Designing a minibinder for a Pseudoalteromonas carrier domain-containing protein

The target is a carrier domain-containing protein from Pseudoalteromonas.

Target sequence: MNQTEIATIAANILYLDDVSEIEFNRSLFGDYSMSSLDYVDFAFELKGESGKEFDPDELWPINTMMDNPDFYENGQWTDAGREALKKVFNGFTDLSEENPSPESLYNLFSVDFIQHRIGTL

Starting binder: PRLLYLEYYKLARENGFSERYLLRALLEAAKAGDTEIIEEVTKDFNKFYPERSEKLARLLEYMKAEQ

A model of the two together, with the target as the first chain:
């Protein structure tokens, strides 16, 4: 999927008047206030349009990882959690922090990331 | 066996009927085909997030059609 296709779906989900309102490098969570329900709706639309088989949890797995103490416990990413994070962002960005904050990770959920993520799923 | 959707539904109830946990419970229940839990979680979602109930209803219809 190209960036314009992804952004068009996002704009429709978020009830934005024009796809040009979406900047491809801005966070859909932080900059466009995408809700949990909007996210699930978006993930299903992306699955349908891409023709790929994935669960919404696989597009952005960070919350599920943080719910799992094997990956995240007491505000700290474990060694397994850090390796899993590297796999999610492999080829998109290098995570330099040993313990990236949830907020810093959420800022990475952009059209650009989604294009990369769908391509690697 | 551990039923993941019951765990998320419990987390939702313990955390003020959090939208994220309710939706996670709903998605996992749909994967398991547990229609009783889908209905129960939907009732709670619509009670706590009535402004989003129409979008949820459309999403649930989409999920049924995909099966």
């Amino acid at each position: 999927m190209n960036q314009t296709e992804i952004a068009t779906i996002a704009a429709n989900i978020l009830y934005l008047d024009d796809v040009s309102e979406i900047e491809f490098n801005r966070s859909l969570f932080g900059d466009y206030s995408m809700s949990s329900l909007d996210y699930v709706d978006f993930a299903f639309e992306l699955k349908g349009e891409s023709g790929k088989e994935f669960d919404p949890d696989e597009l952005w797995p960070i919350n599920t990882m943080m719910d799992n103490p094997d990956f995240y416990e007491n505000g700290q990413w474990t060694d397994a959690g850090r390796e899993a994070l590297k796999k999610v962002f492999n080829g998109f960005t290098d995570l330099s922090e040993e313990n990236p904050s949830p907020e810093s990770l959420y800022n990475l959920f952009s059209v650009d990331f989604i294009q990369h993520r769908i391509g690697t799923l | 066996p551990r039923l993941l959707y019951l765990e998320y539904y419990k987390l939702a109830r313990e955390n003020g009927f959090s939208e994220r946990y309710l939706l996670r419970a709903l998605l996992e229940a749909a994967k398991a085909g547990d229609t009783e839990i889908i209905e129960e979680v939907t009732k709670d979602f619509n009670k706590f997030y009535p402004e989003r109930s129409e979008k949820l209803a459309r999403l649930l219809e989409y999920m049924k059609a995909e099966q």

Every structure and binding effect described here is a computed prediction, not a measurement.

1. Adding Leu27→Val to the binder should make binding no different. Leu27, in the binder's second helix, rests against the target's Val40 and Phe44, and the shorter valine only grazes them. The binder's Phe45 also leaves target Leu37. Neither loss seems costly, and the starting design remains the current lead.

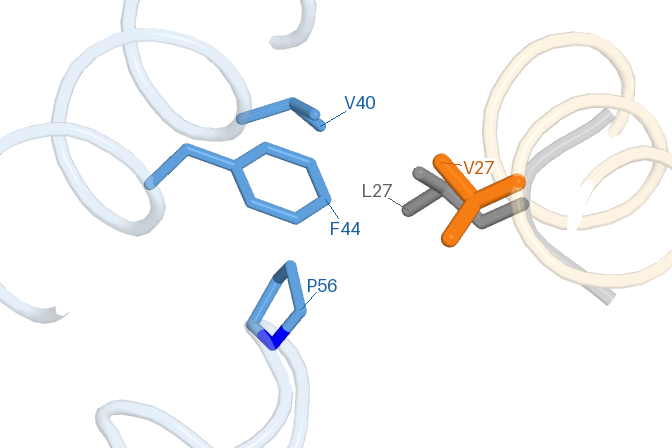
Leu27→Val near target Val40, Phe44 and Pro56, with the old side chain gray, the new one orange and target residues blue. Dashes in these pictures mark polar contacts in a single prediction; only those that persist from model to model count as bonds in the text.

2. With Arg52→Ile + Leu59→His, predicted binding weakens sharply. The binder's loop residue Arg52 lay against target Leu37, while Leu59, in the fourth helix, covered target Val40 and Phe44. The variant cannot be placed reliably. A polar histidine may suit that greasy patch poorly, but either swap could be responsible.

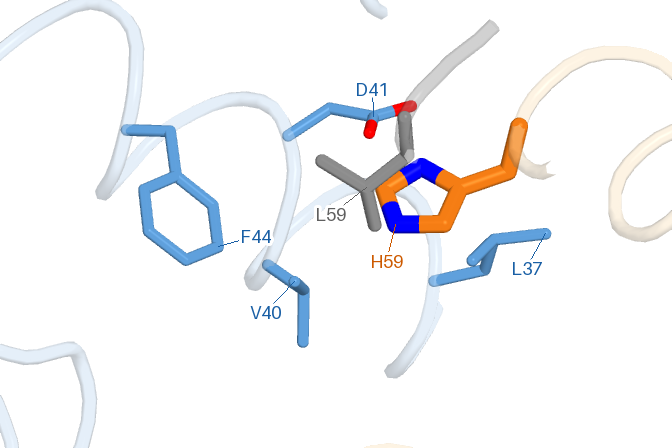
Leu59→His beside target Leu37, Val40, Asp41 and Phe44.

3. Honestly, the Arg20→Ile variant looks like a step backward in predicted binding. From the second helix, Arg20 touches target Asn63 and forms a salt bridge with Asp67. Isoleucine puts a branched, uncharged side chain in these polar surroundings, though with no dependable model of the complex, the cause is uncertain.

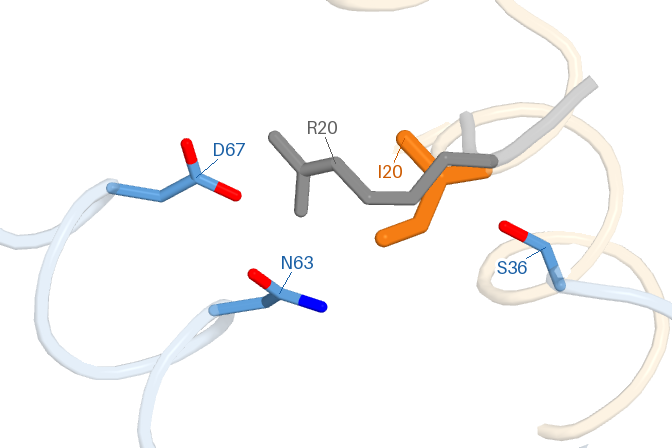
Arg20→Ile with target Ser36, Asn63 and Asp67.

4. In the presence of Phe45→Val, predicted binding appears diminished. Phe45 reaches from the binder's third helix to target Leu37, and with valine the binding geometry becomes uncertain. Valine is a relatively poor helix former, so the trouble may lie within the binder.

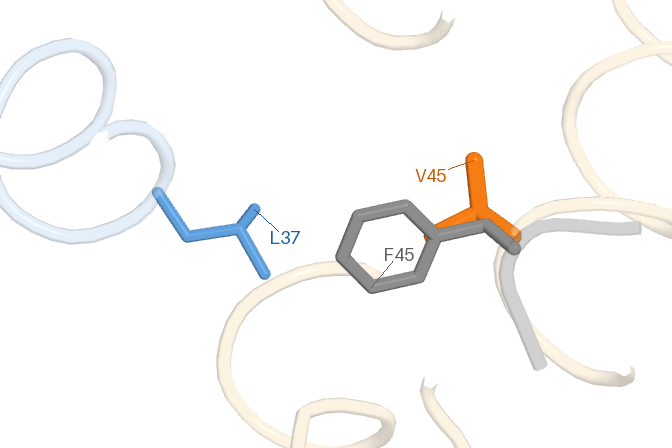
Phe45→Val next to target Leu37.

5. Adding Arg20→Ala should leave binding about the same. Alanine gives up target Asn63 and Asp67 and only brushes Ser36, but its neighbors rearrange. Binder Arg24 trades its salt bridge with target Asp57 for one with Asp67 and hydrogen bonds to the Asn63 backbone. Binder Tyr21 replaces Tyr8 in hydrogen bonding to Asp67, while Leu27 slips off target Val40. Perhaps small, helix-friendly alanine permits a compensation that isoleucine does not. The current lead stays.

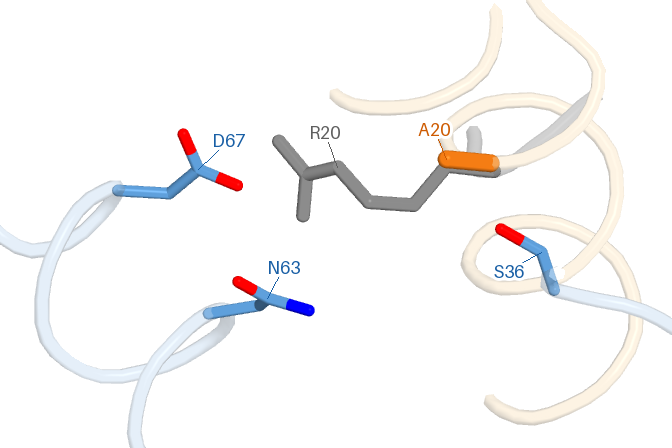
Arg20→Ala with target Ser36, Asn63 and Asp67.

6. With Lys31→Tyr + Lys55→Ile, binding is expected to weaken greatly. Lys31, in the second helix, paired with target Asp55. The binder's Lys55, in the fourth, lay along target Leu37, paired with Asp38 and hydrogen bonded to the Ile13 backbone. No convincing complex emerges. Removing positive charges that face an acidic surface is a plausible cause, though the swaps cannot be separated.

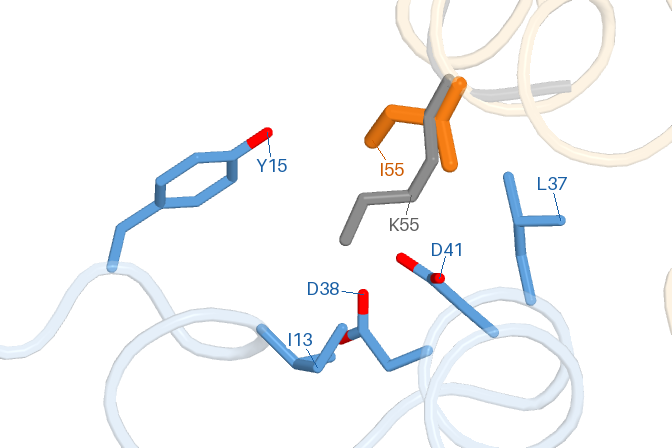
Lys55→Ile, overlaid on the earlier design's pose, with target Ile13, Tyr15, Leu37, Asp38 and Asp41.

7. The Leu23→Met + Phe45→His variant looks like a large improvement in predicted binding. In the second helix, Met23 keeps leucine's contacts with target Ser36 and Leu37 and extends to Val40, while His45 only skims Leu37. Binder Glu19 gains a hydrogen bond to the Ser36 backbone, and Glu66 loses its salt bridge with target Lys47. Flexible methionine may fit this surface better, but neither swap can take sole credit. Both are carried forward as the current lead.

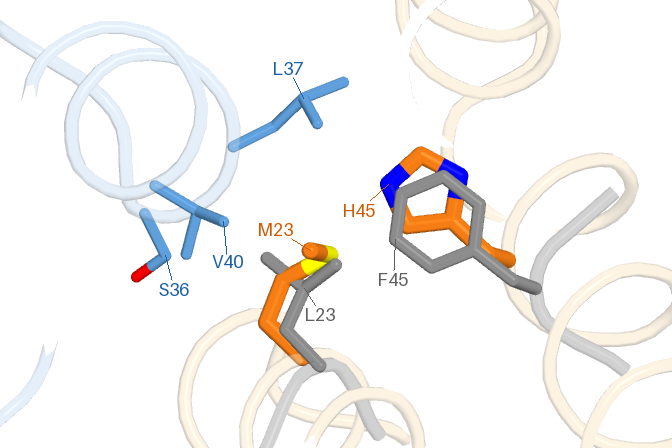
Leu23→Met + Phe45→His with target Ser36, Leu37 and Val40.

8. In the presence of Lys55→Leu + Leu59→Met, modelled binding appears greatly diminished. In the current lead, Lys55 touches target Tyr15 as well as Ile13, Leu37 and Asp38, and Leu59 covers Val40 and Phe44. The variant finds no reliable placement. Methionine at least stays hydrophobic, so I suspect the loss of lysine's charged tip, without being able to isolate it.

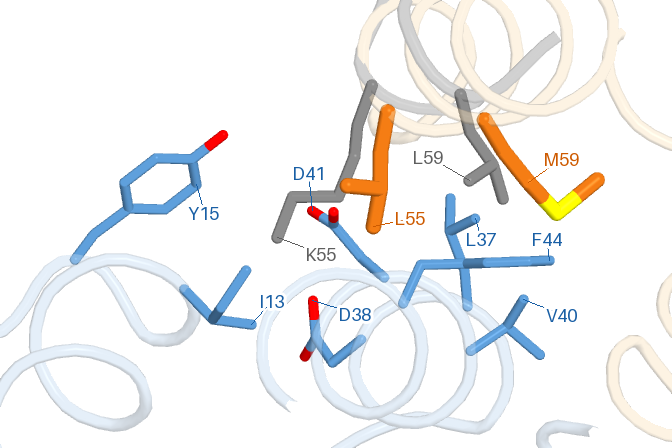
Lys55→Leu + Leu59→Met, overlaid on the earlier design's pose, with target Ile13, Tyr15, Leu37, Asp38, Val40, Asp41 and Phe44.

9. Adding Lys55→Arg should make binding much weaker. Arginine keeps target Tyr15 and the Asp38 salt bridge, and even adds a bridge to Asp41. However, it loses Leu37 and the hydrogen bond to the Ile13 backbone. Charge alone seems insufficient here, and lysine's compact tip probably fits where a broad guanidinium group does not.

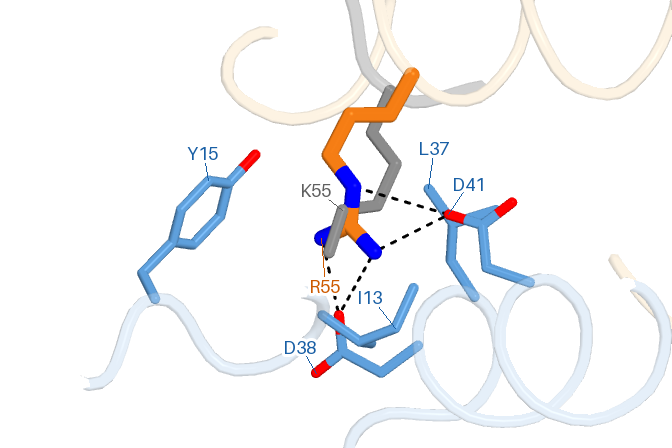
Lys55→Arg with target Ile13, Tyr15, Leu37, Asp38 and Asp41.

10. With Leu59→Asp + Tyr62→Val, predicted binding falls steeply. Both original residues reach from the fourth helix to target Phe44, with Leu59 also on Val40. The variant's position on the target is unresolved. Aspartate would bring negative charge to a hydrophobic patch beside target Asp41, and valine removes an aromatic ring, so both may contribute.

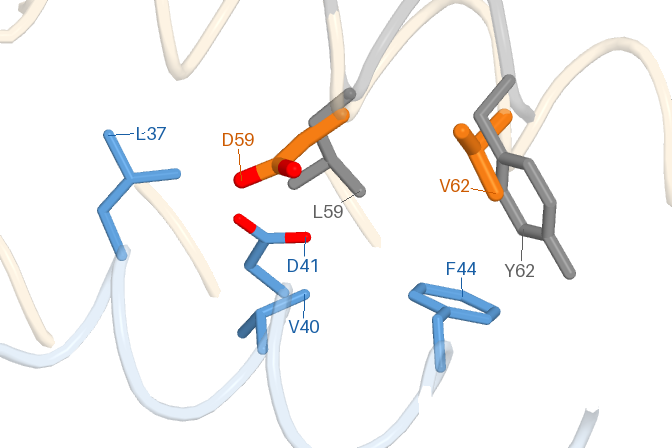
Leu59→Asp + Tyr62→Val, overlaid on the earlier design's pose, with target Leu37, Val40, Asp41 and Phe44.

11. Honestly, the Tyr21→Asn + Arg58→Glu variant looks like a big step backward in the predictions. Tyr21, in the second helix, only grazed target Asp67, and Arg58, in the fourth, only grazed Tyr15. Such light contacts do not explain why no trustworthy complex forms. Reversing a charge near target Asp41 is one possibility.

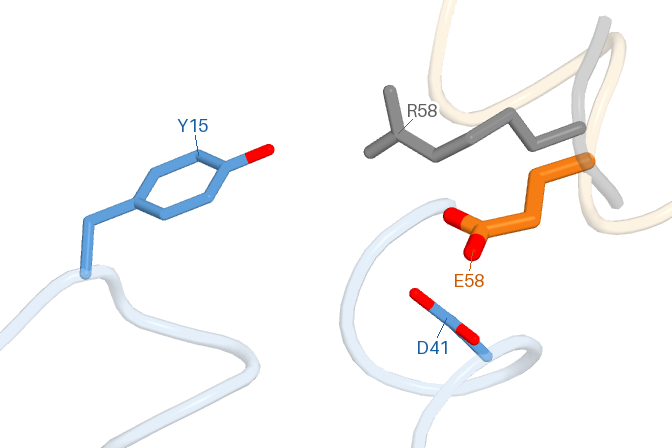
Arg58→Glu, overlaid on the earlier design's pose, with target Tyr15 and Asp41.

12. In the presence of Arg13→Lys + Glu19→Asp, predicted binding appears essentially unaffected. Position 13, in the binder's first helix, has no lasting target contact either way. Glu19, in the second, lay against target Ser36 and Leu37 and hydrogen bonded to the backbone of each. The shorter aspartate keeps only the Ser36 bond, while binder Glu66 regains target Lys47, perhaps offsetting the loss. Neither swap is kept.

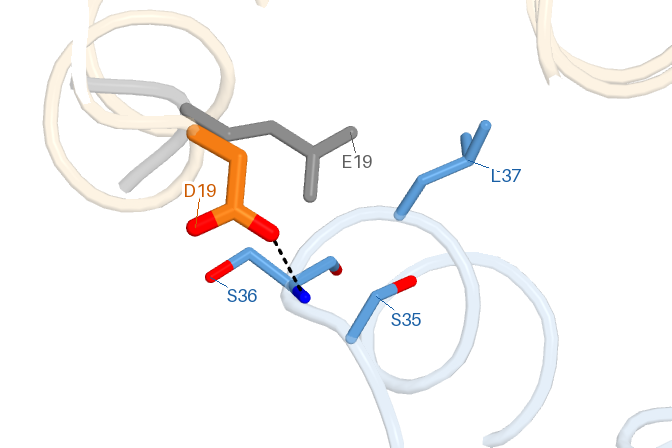
Glu19→Asp with target Ser35, Ser36 and Leu37.

13. Adding Leu27→Val to the current lead should make binding much tighter. Leucine here touched target Val40, Phe44 and Pro56, whereas valine keeps only Val40. Binder Glu28 also ends up near the like-charged target Asp55, so the contacts do not explain the gain. This swap was neutral in the starting design, and the smaller residue may pay off only alongside Met23 and His45. The variant becomes the current lead.

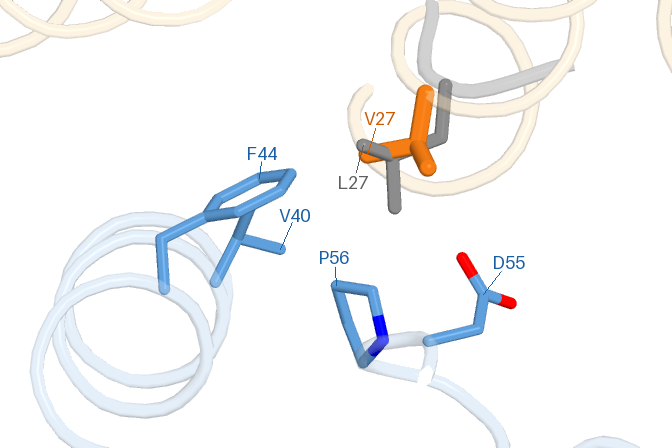
Leu27→Val with target Val40, Phe44, Asp55 and Pro56.

14. With Arg20→Gln + Lys55→Arg, modelled binding weakens. Gln20 keeps target Asn63 and the backbone hydrogen bond to Ser36, but cedes the Asp67 salt bridge to binder Arg24. Arg55 adds target Asp41 and again loses the Ile13 backbone. The binder's Tyr8 and Glu19 also drop their hydrogen bonds to Asp67 and Ser36, respectively. Given variant 9, Arg55 is the likelier culprit.

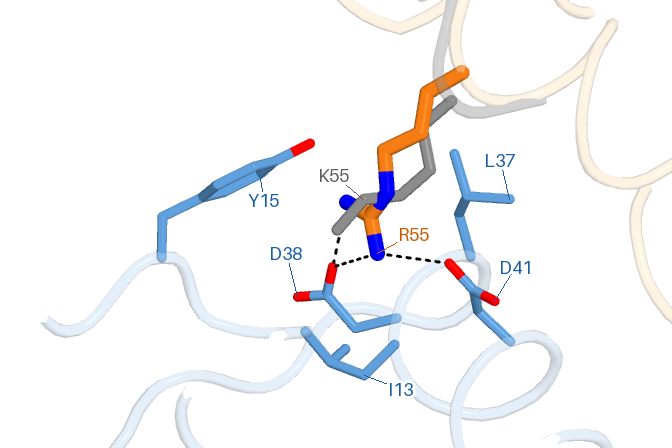
Lys55→Arg with target Ile13, Tyr15, Leu37, Asp38 and Asp41.

15. The Lys55→Arg + Tyr62→Val variant looks like a setback for predicted binding. Val62 still reaches target Phe44, now joined by binder Glu66. Arg55 makes the same exchange of the Ile13 backbone for Asp41, and binder Glu19 loses its backbone hydrogen bonds to target Ser36 and Leu37. Those lost polar contacts may matter more than the missing ring.

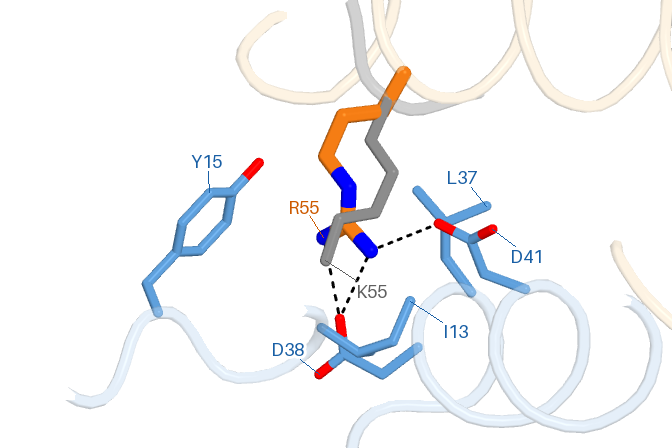
Lys55→Arg shown among target Ile13, Tyr15, Leu37, Asp38 and Asp41.

16. In the presence of Lys55→Arg alone, predicted binding appears diminished. Arginine retains target Tyr15, Leu37 and Asp38 and gains Asp41, but the Ile13 hydrogen bond is gone, and binder Glu19 and Leu56 come away from Leu37. This swap by itself could therefore account for the previous two results. The current lead stays.

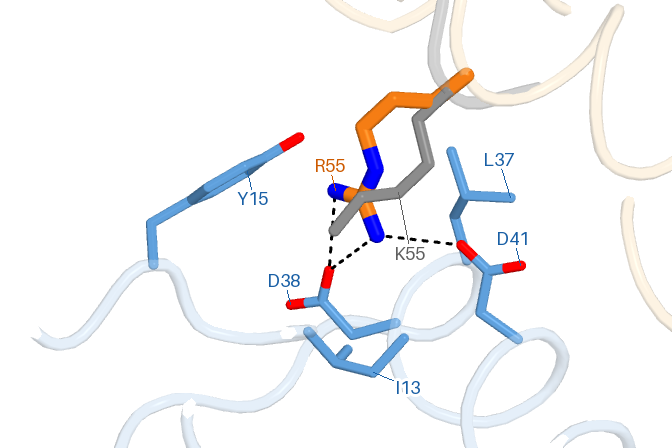
Lys55→Arg beside target Ile13, Tyr15, Leu37, Asp38 and Asp41.

The best design overall is variant 13, carrying Leu23→Met + Leu27→Val + Phe45→His. It is predicted to bind far better than the starting design, with a confidently modelled interface.

Final binder: PRLLYLEYYKLARENGFSERYLMRALVEAAKAGDTEIIEEVTKDHNKFYPERSEKLARLLEYMKAEQ

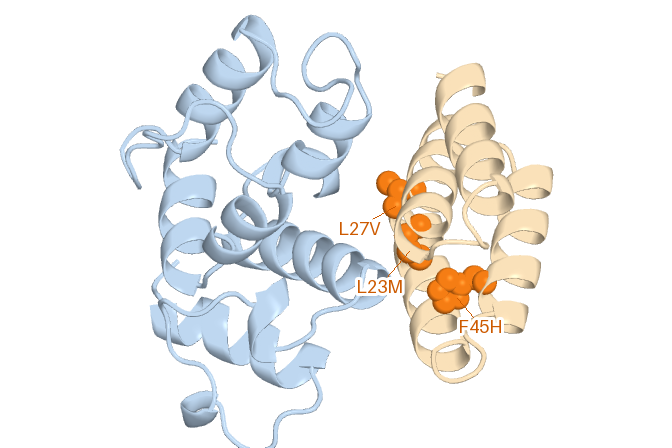
The whole final complex, with the target pale blue, the binder pale orange and side chains that differ from the start as orange spheres.

The predictions favor a binder that covers the target's Leu37, Val40 and Phe44 with hydrophobic side chains from its second and fourth helices. Met23 and a small Val27, in a design that also has His45, are the preferred combination. Leu56, Leu59, Tyr62 and Met63 complete the patch, although Val62 can still reach Phe44.

Around that patch, the predictions favor positive charges facing the target's aspartates: binder Arg20 toward Asp67, Arg24 toward Asp57, Lys31 toward Asp55 and Lys55 toward Asp38. Position 55 is the clearest case, since only lysine is seen to combine that salt bridge with a hydrogen bond to the target's Ile13 backbone. Position 20 tolerates alanine, and position 19, which hydrogen bonds to the target's Ser36 backbone, appears to accept either acidic residue.

The swaps to avoid are arginine at 55, isoleucine at 20 and valine at 45. Hydrophobic residues at 55, polar or charged ones at 59 and an acid at 58 also look unfavorable, though each was tested only alongside another swap.